Q: The target is a bacterial DinB-like domain-containing protein, with this sequence: MEDAETKLLRLAEAVPAEKYTWRPGEGVRSVSEVFLHVAAGNYGILRRVGAQPPEGLDLRGLEKSTTEKAKVVEALKASFAHVRQATSKLTDADLDKTAPWFGDRQASYREILFFLAAHQHEHLGQSIAYARINGVIPPWTEERQQQQQSLKQPEKPKQ

The starting minibinder is: MSFGIYLMMMPYRSQYGDRLLEDPELREQAKQHMKNYFPDKEVDELFEMAKTPDFKEFMKEYF

Here is the predicted structure of the unmutated complex.
Amino acid sequence: MEDAETKLLRLAEAVPAEKYTWRPGEGVRSVSEVFLHVAAGNYGILRRVGAQPPEGLDLRGLEKSTTEKAKVVEALKASFAHVRQATSKLTDADLDKTAPWFGDRQASYREILFFLAAHQHEHLGQSIAYARINGVIPPWTEERQQQQQSLKQPEKPKQ
Amino acid sequence: MSFGIYLMMMPYRSQYGDRLLEDPELREQAKQHMKNYFPDKEVDELFEMAKTPDFKEFMKEYF
């Protein structure tokens, strides 16, 4: 069973490089911007639970820093490695700690991590829609279709 | 304000992008739709925050 990291990375690899600048409309994120926005979210949201991004990372500039597929895929991979490292350091007791959210509102680490997971899945859904509009079948869907076709093939006659 | 109201903002931001930040008519439509799921007062407060530069920057970063 695949998680959001696996699906987003496989989808980013499946989308052809020439589609990385495509967007559904003006003012809506392009393919590259969606994947890099996921990466920025992985770093930015986790700051609130005490996990600092790598030194020198331009977090505010990341989303629009490149349209080159190889660089986008590498940035996305690095951001999910950060997620695994940051979350591995958190204990169950840490989940009840609080941090500033917006304005005067505090949020628990549990709420912040839930927001992170929701953020990843929201943009996975967006990316799937982008891929399908551009004629890209998600890899896990293609695998399921191939399995279904294998199960439906007639038996070869015995000679 | 329940934390879930922030989660509900995500689909609007991903679908409408910059228009959610800049188009008052679209924000009003989104506001009225969100009132199907959250108390009117909480939705009104959220969308008053959405007029502020600080919250617009928050949305650009987290949504």
């Amino acid at each position: 069973m695949e998680d959001a990291e696996t699906k987003l990375l496989r989808l980013a690899e499946a989308v052809p490089a020439e589609k990385y600048t495509w967007r559904p409309g003006e003012g809506v994120r392009s393919v590259s911007e969606v994947f890099l926005h996921v990466a920025a979210g992985n770093y930015g949201i986790l700051r609130r639970v005490g996990a600092q991004p790598p030194e020198g990372l331009d977090l505010r500039g990341l989303e629009k820093s490149t349209t080159e597929k190889a660089k986008v895929v590498e940035a996305l991979k690095a951001s999910f490695a950060h997620v695994r490292q940051a979350t591995s350091k958190l204990t169950d007791a840490d989940l009840d700690k609080t941090a500033p959210w917006f304005g005067d509102r505090q949020a628990s680490y549990r709420e912040i991590l839930f927001f992170l997971a929701a953020h990843q899945h929201e943009h996975l859904g967006q990316s799937i829609a982008y891929a399908r509009i551009n004629g890209v079948i998600p890899p896990w869907t293609e695998e399921r279709q191939q399995q279904q076709q294998s199960l439906k093939q007639p038996e070869k006659p015995k000679q | 304000m329940s934390f879930g109201i922030y989660l509900m903002m995500m689909p609007y931001r991903s679908q409408y992008g910059d228009r959610l930040l800049e188009d008052p008519e679209l924000r009003e439509q989104a506001k009225q739709h969100m009132k199907n799921y959250f108390p009117d007062k909480e939705v009104d407060e959220l969308f008053e925050m959405a007029k502020t530069p600080d919250f617009k920057e928050f949305m650009k970063e987290y949504f």

A: Every structure and outcome here reflects a computational model's view of the interface, and none comes from a laboratory measurement.

Q: The binder's Phe55 rests against the target's Phe102. Is predicted binding lower or higher after F55M?

A: Much lower, and the binder no longer has a reliable modelled position. Methionine is still hydrophobic, so the flat aromatic ring probably matters, either against target Phe102 or within the binder's own fold.

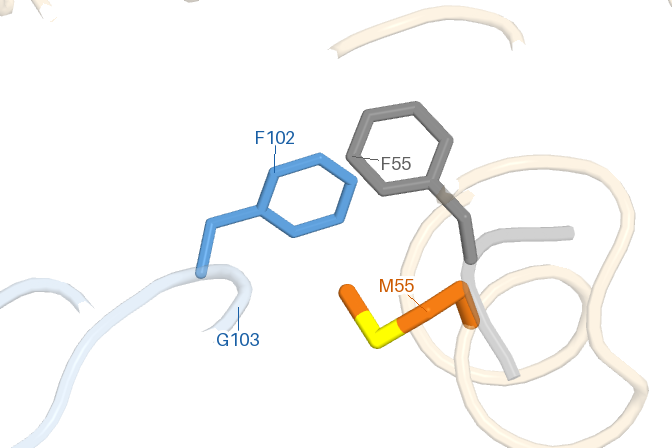
F55M beside target Phe102 and Gly103, with the old side chain gray, the new one orange and target residues blue. Throughout, dashed lines are the polar contacts of just the one model drawn; the text counts only contacts that most of the models share.

Q: The binder's Met10 lies across target Phe115, Ala118, His119 and Glu122, and its Asp18 forms a backbone hydrogen bond with target Gly27. Should M10N/D18N be expected to bind worse than the parent?

A: Yes, far worse, with no dependable docking. Short, polar asparagine seems a poor substitute for methionine on a partly hydrophobic surface, though D18N could contribute.

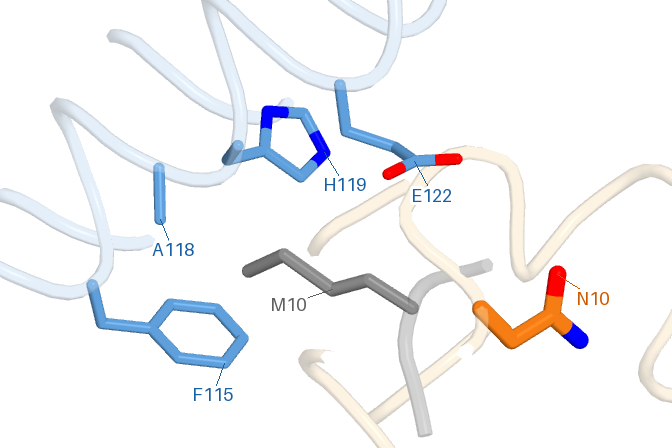
M10N laid onto the parent's pose, with target Phe115, Ala118, His119 and Glu122.

Q: Y16F/F55A changes the binder's Tyr16, which grazes target Gly27 and Val28, and Phe55, the partner of target Phe102. Would you keep it or drop it?

A: Drop it; predicted binding suffers badly, and the complex becomes uncertain. Losing the ring at 55 is again the likely cause, although Y16F is not tested separately.

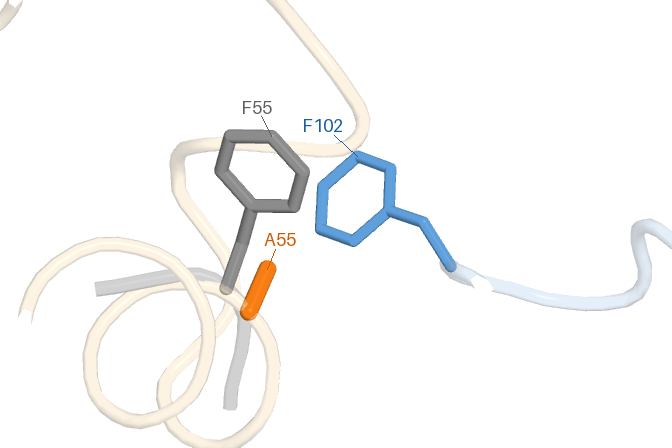
F55A next to target Phe102.

Q: The binder's Phe3 contacts target Trp101, Arg105, Ala107, Glu111 and Phe115, while Asp18 meets target Gly27. Is F3I/D18E predicted to bind more strongly?

A: No, it appears to bind far more weakly, without a trustworthy placement. Short, branched isoleucine may fail to span the patch that phenylalanine covers, but D18E cannot be excluded.

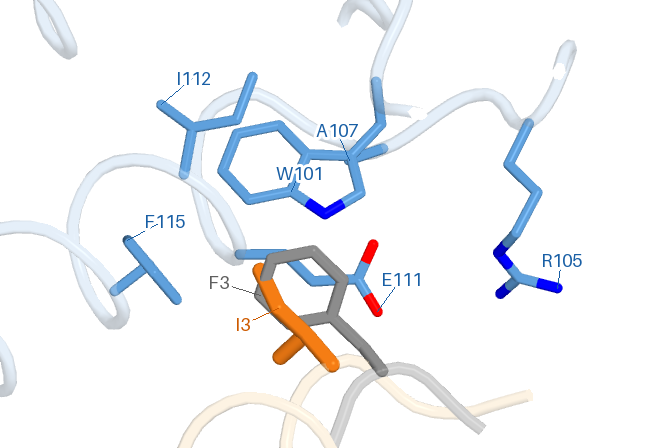
F3I among target Trp101, Arg105, Ala107, Glu111, Ile112 and Phe115.

Q: The binder's Leu7 sits against target Phe114 and Phe115, and its Ser14 hydrogen-bonds to target Glu122 and, through its backbone, Gln126. Is the effect of L7I/S14T on predicted affinity positive, negative or null?

A: Positive, and this becomes the parent. Ile7 keeps both phenylalanines and adds target Ala118. Thr14 retains the bond to Glu122 and now leans on Gln126 instead of bonding to it. Both plausibly fit more snugly without changing chemical character, and either could account for the gain.

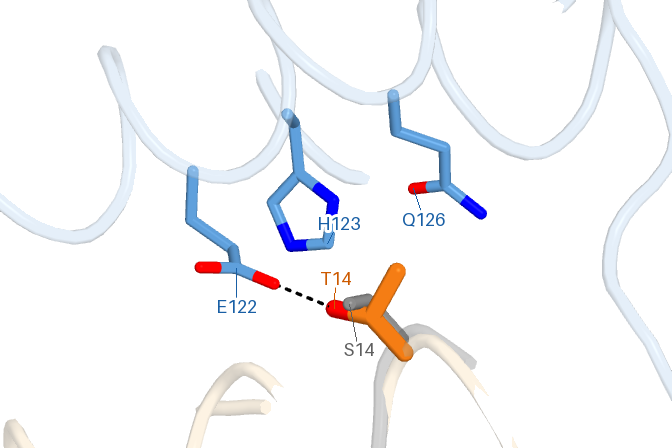
S14T with target Glu122, His123 and Gln126.

Q: F3M/P11R replaces the binder's Phe3, on the patch around target Trp101, and Pro11, which touches target Glu122. Is modelled binding lower or higher?

A: Higher, so both mutations carry forward. Met3 still reaches target Trp101, Glu111 and Phe115, and Arg11 forms a salt bridge with Glu122, although binder Tyr62 loses target Phe115. The charge pairing may help, as may removing a proline from the first helix, but neither mutation is isolated.

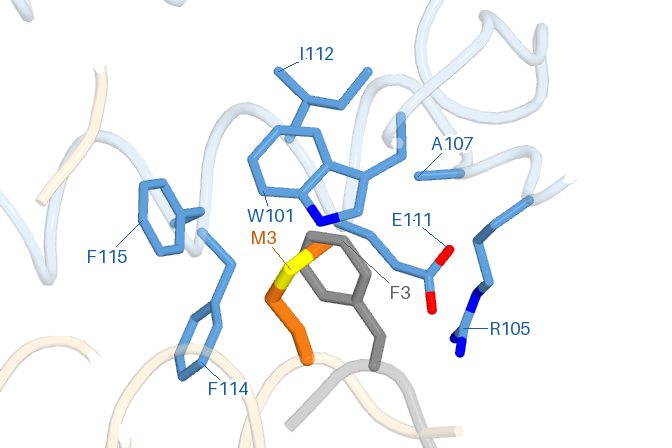
F3M with target Trp101, Arg105, Ala107, Glu111, Ile112, Phe114 and Phe115.

Q: Besides Met3 by target Trp101 and Arg11 by Glu122, the binder has a terminal Phe63 against target Phe115, with backbone bonds to Arg29, His37 and His123. Do you expect M3A/R11Q/F63L to bind worse than the parent?

A: Yes, much worse; the model cannot place it with confidence. The mutant shrinks hydrophobic side chains at both ends and removes the charge facing Glu122, any of which might be responsible.

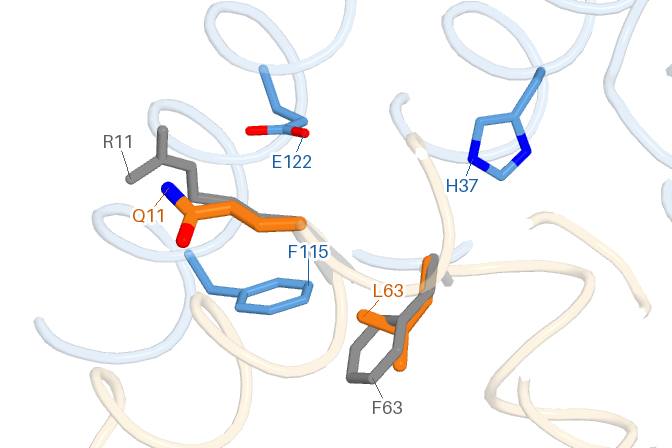
F63L and R11Q with target His37, Phe115 and Glu122.

Q: The binder's Tyr62 covers target Gly44, Ile45 and Arg48 and hydrogen-bonds to Arg48. Would you keep Y62I or drop it?

A: Drop it; predicted binding suffers. Ile62 holds target Ile45 and gains Phe115 and a backbone bond to His119, but gives up Gly44 and Arg48. Tyrosine's ring probably suits this stretch of helix better, since glycine leaves room for a flat group to lie close.

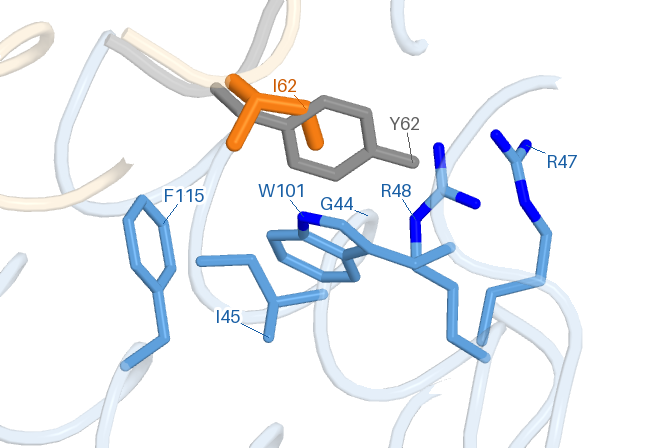
Y62I with target Gly44, Ile45, Arg47, Arg48, Trp101 and Phe115.

Q: M10N/G17L/F55M alters the binder's Met10, over target Phe115 through Glu122, Gly17, at the fringe of target Gly27, and Phe55, by target Phe102. Is it predicted to bind more strongly?

A: No, far more weakly, and no convincing complex emerges. F55M alone is very damaging in the starting design, so this says little about the other two mutations.

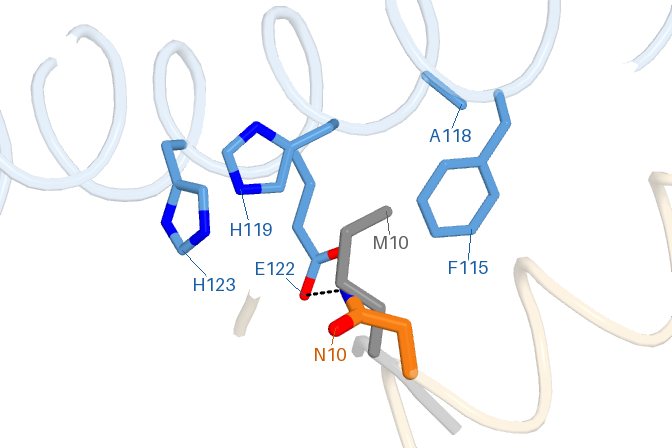
M10N with target Phe115, Ala118, His119, Glu122 and His123.

Q: The binder's Lys60 only brushes target Arg29 and His37. Is the predicted effect of K60R positive, negative or null?

A: Positive, making this the new parent. The binder's Arg60 remains peripheral, just skimming those residues and target Glu63. Arginine keeps the positive charge, and such faint contacts do not explain the gain.

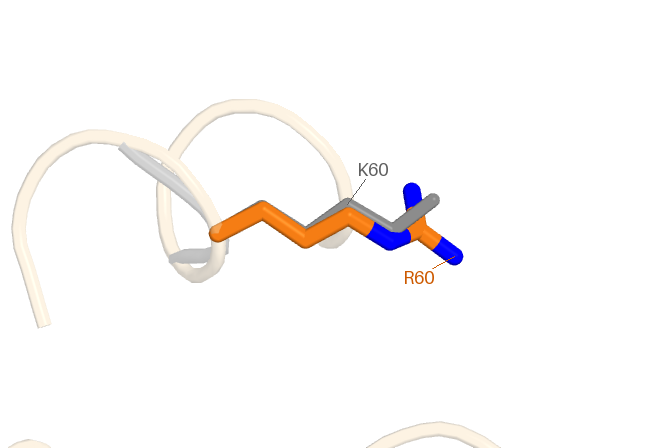
K60R, with no target residue near enough to draw.

Q: The binder's Asp54 and Phe55 both touch target Phe102, and Phe63 sits on target Phe115. Is computed binding lower or higher after D54S/F55L/F63H?

A: Much lower. Ser54 and Leu55 make no lasting target contact, and His63 keeps only the backbone bond to target Arg29. Binder Phe58 also loses target Trp101, and Tyr62 loses Arg48. The binder's last helix seems to loosen, though the blame cannot be divided.

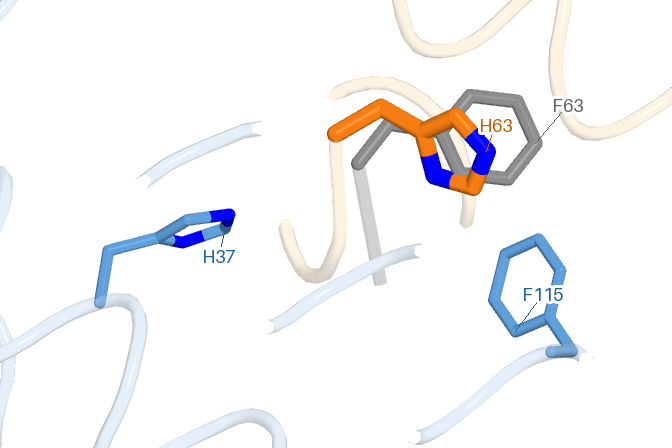
F63H near target His37 and Phe115.

Q: The binder's Tyr6 lies against target Trp101, and Tyr62 against target Gly44, Ile45 and Arg48. Is Y6F/Y62W expected to bind worse than the parent?

A: Yes, far worse. Phe6 preserves the Trp101 contact, whereas Trp62 keeps Gly44 and gains a backbone bond to target His119 but loses Ile45 and Arg48. That points toward position 62, where a larger ring may not seat properly, without clearing Y6F.

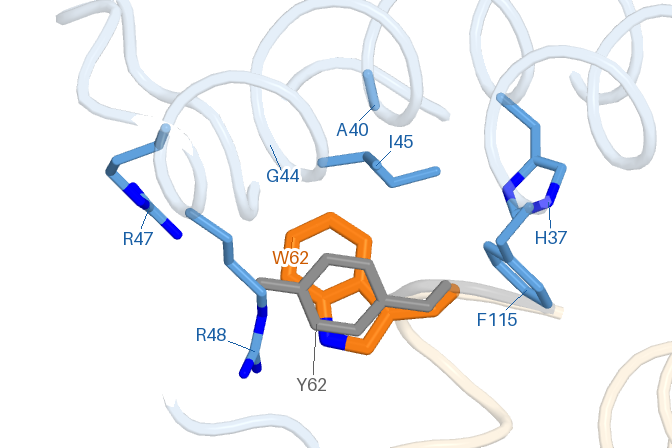
Y62W with target His37, Ala40, Gly44, Ile45, Arg47, Arg48 and Phe115.

Q: The binder's Ala30, in its third helix, has no persistent contact with the target. Keep A30V or drop it?

A: Drop it; predicted binding falls sharply. Val30 stays off the target too. Elsewhere, binder Met1 gains contacts while Asp54 loses target Phe102 and Phe63 loses its bond to His123. Any effect is presumably indirect, and the contacts do not account for its size.

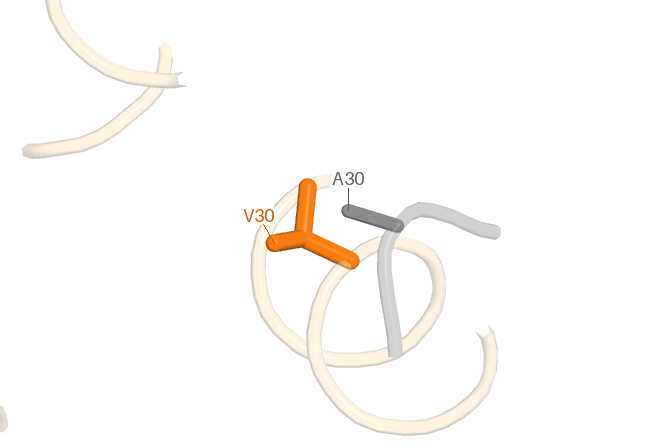
A30V, with no target residue within drawing range.

Q: The binder's Arg11 pairs with target Glu122, and Phe58 touches target Trp101 and Phe102. Is R11D/F58L predicted to bind more strongly?

A: No, it appears weaker. Asp11 puts a negative charge beside the negative Glu122, and Leu58 retains Phe102 but not Trp101. Repulsion and reduced aromatic contact are both plausible costs.

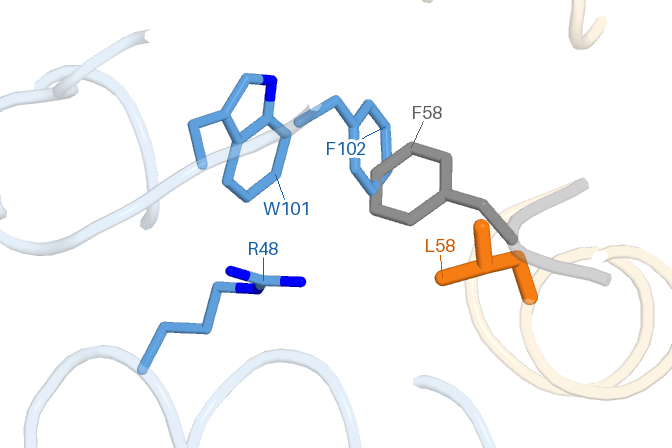
F58L with target Arg48, Trp101 and Phe102.

Q: The binder's Ile7 contacts target Phe114, Phe115 and Ala118, and Phe55 meets target Phe102. Is the modelled effect of I7V/F55W on affinity positive, negative or null?

A: Negative. Val7 only just reaches Phe114 and Ala118, and Trp55 has no stable hold on the target. Valine looks too short and tryptophan may be too bulky, though their effects are not separated.

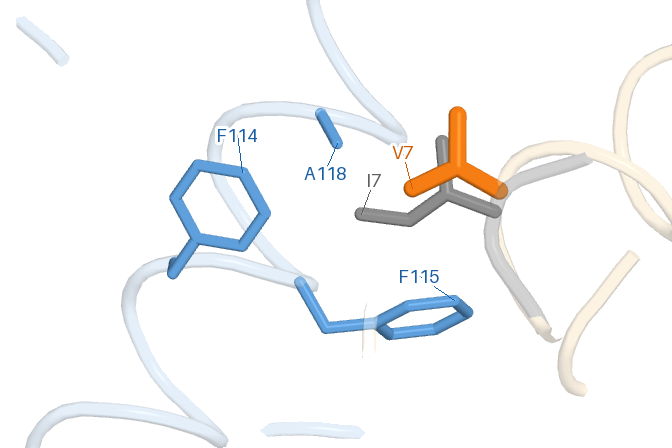
I7V with target Phe114, Phe115 and Ala118.

Q: The binder's Phe63 has its ring on target Phe115 and its backbone bonded to target Arg29, His37 and His123. Is predicted binding lower or higher after F63Y?

A: Much lower, even though Tyr63 keeps all those contacts. Binder Tyr62 loses target Gly44, and binder Glu45 loses its salt bridge to target Arg105. The added hydroxyl may be hard to accommodate in a hydrophobic spot, but the contacts at 63 show no clear cause.

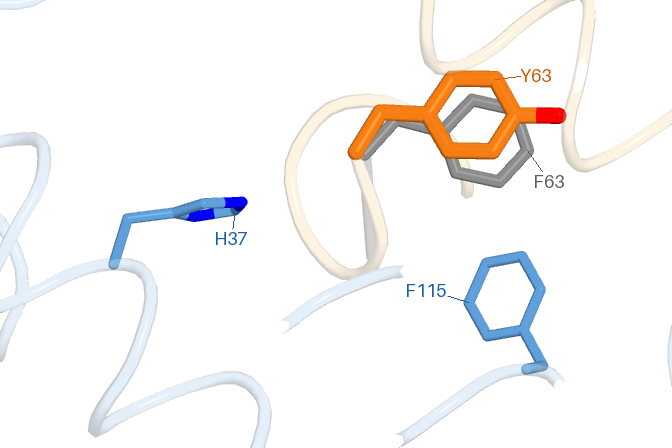
F63Y beside target His37 and Phe115.

Q: The binder's Glu45 forms a salt bridge with target Arg105, and Glu61 lightly touches target His37 and Arg60. Should E45D/E61I bind worse than the parent in the predictions?

A: Yes, worse. Asp45 loses the bridge, probably because it is shorter. Ile61 gains target Gly44, Leu59 and a backbone bond to His119, but binder Asp54 and Phe58 let go of target Phe102 and Trp101, respectively. The new contacts may come at the cost of shifting the last helix.

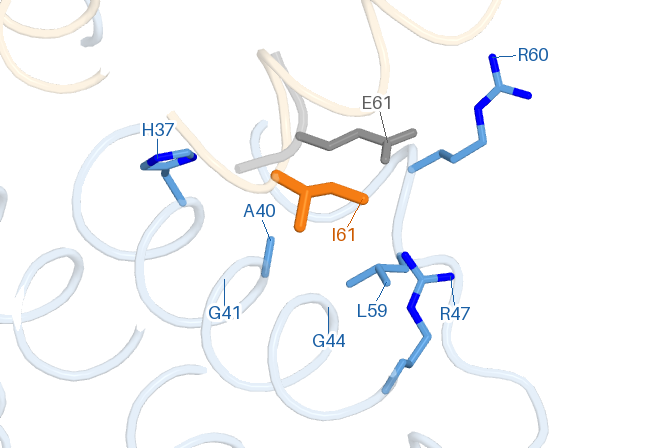
E61I with target His37, Ala40, Gly41, Gly44, Arg47, Leu59 and Arg60.

Q: A30V/D54E/E61R changes the binder's Ala30, away from the target, Asp54, against target Phe102, and Glu61, at the edge of target His37 and Arg60. Would you keep it or drop it?

A: Keep it; predicted binding improves, and it becomes the parent. Val30 still makes no steady contact, Glu54 stays on Phe102, and Arg61 rests against target Arg60 despite their like charges. Binder Arg60 gains a backbone bond to target Arg29, while Tyr62 loses its hydrogen bond to Arg48. The contacts offer no clear explanation. Since A30V alone is strongly unfavorable, the other mutations apparently offset it or change its effect.

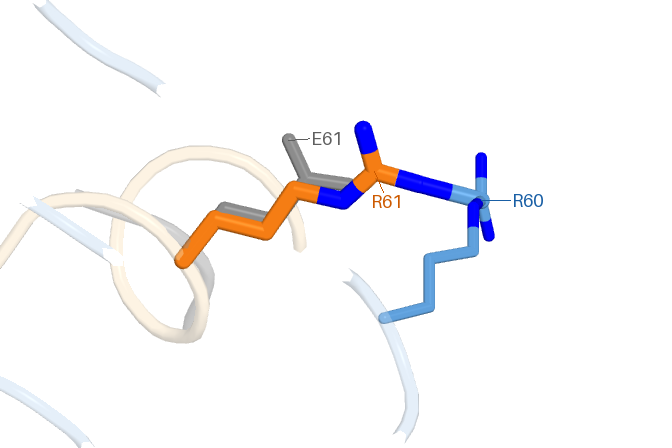
E61R next to target Arg60.

Q: The binder's Phe63 now contacts target Phe115, with backbone bonds to target His37 and His123. Is F63N predicted to bind more strongly?

A: No, far more weakly, so the parent stands. Asn63 loses those contacts and makes only a backbone bond to target Arg29. Binder Phe55 and Phe58 also lose target Phe102 and Trp101, respectively, suggesting that the terminal ring helps position the whole last helix.

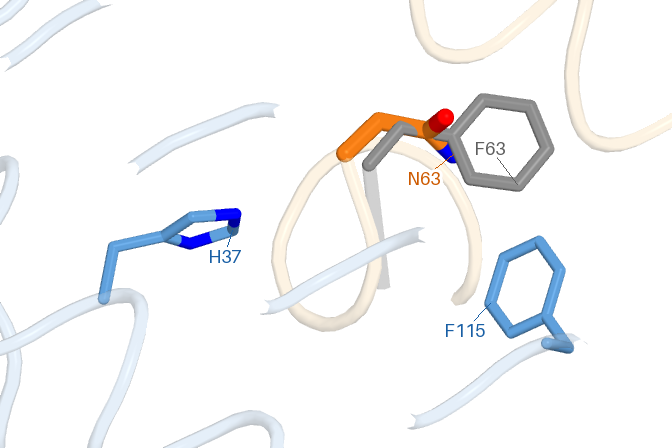
F63N near target His37 and Phe115.

Q: Which design is best overall?

A: The one carrying F3M/L7I/P11R/S14T/A30V/D54E/K60R/E61R. It has a confidently modelled interface and is predicted to bind far better than the start. Its sequence is: MSMGIYIMMMRYRTQYGDRLLEDPELREQVKQHMKNYFPDKEVDELFEMAKTPEFKEFMRRYF

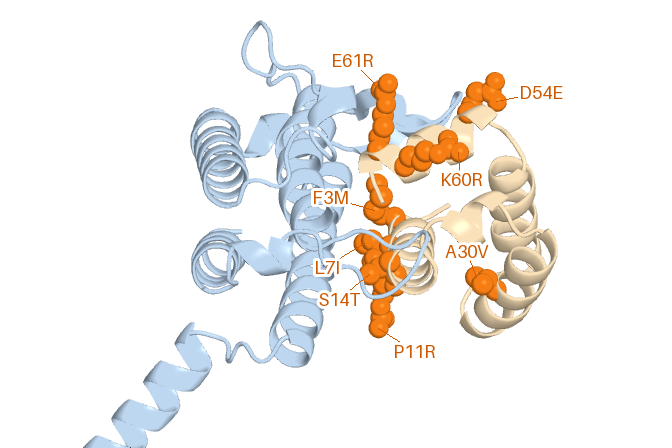
The final complex, with the target pale blue, the binder pale orange and side chains that differ from the start as orange spheres.

Q: What does this target want from a binder?

A: The predictions favor hydrophobic coverage of target Trp101, Phe102, Phe114 and Phe115, with polar partners alongside. On the binder's first helix, that means a long hydrophobic side chain at 3, an aromatic at 6, isoleucine at 7 and methionine at 10. Arg11 and Thr14 complement target Glu122, and binder Glu45 reaches target Arg105. These preferences rest on combined mutations, so each is tentative.

At the other end, the predictions favor Phe55 and Phe58 against the target's Trp101 and Phe102 strand, Tyr62 over target Gly44, Ile45 and Arg48, and Phe63 on target Phe115. Single mutations support the choices at 55, 62 and 63, as well as arginine at binder position 60, whose benefit remains unexplained.

They disfavor shortening the hydrophobic contacts, placing an acid opposite target Glu122, and replacing the rings of the binder's C-terminal region. Even another aromatic is no safe substitute there: a single added hydroxyl at position 63 sharply lowers predicted binding.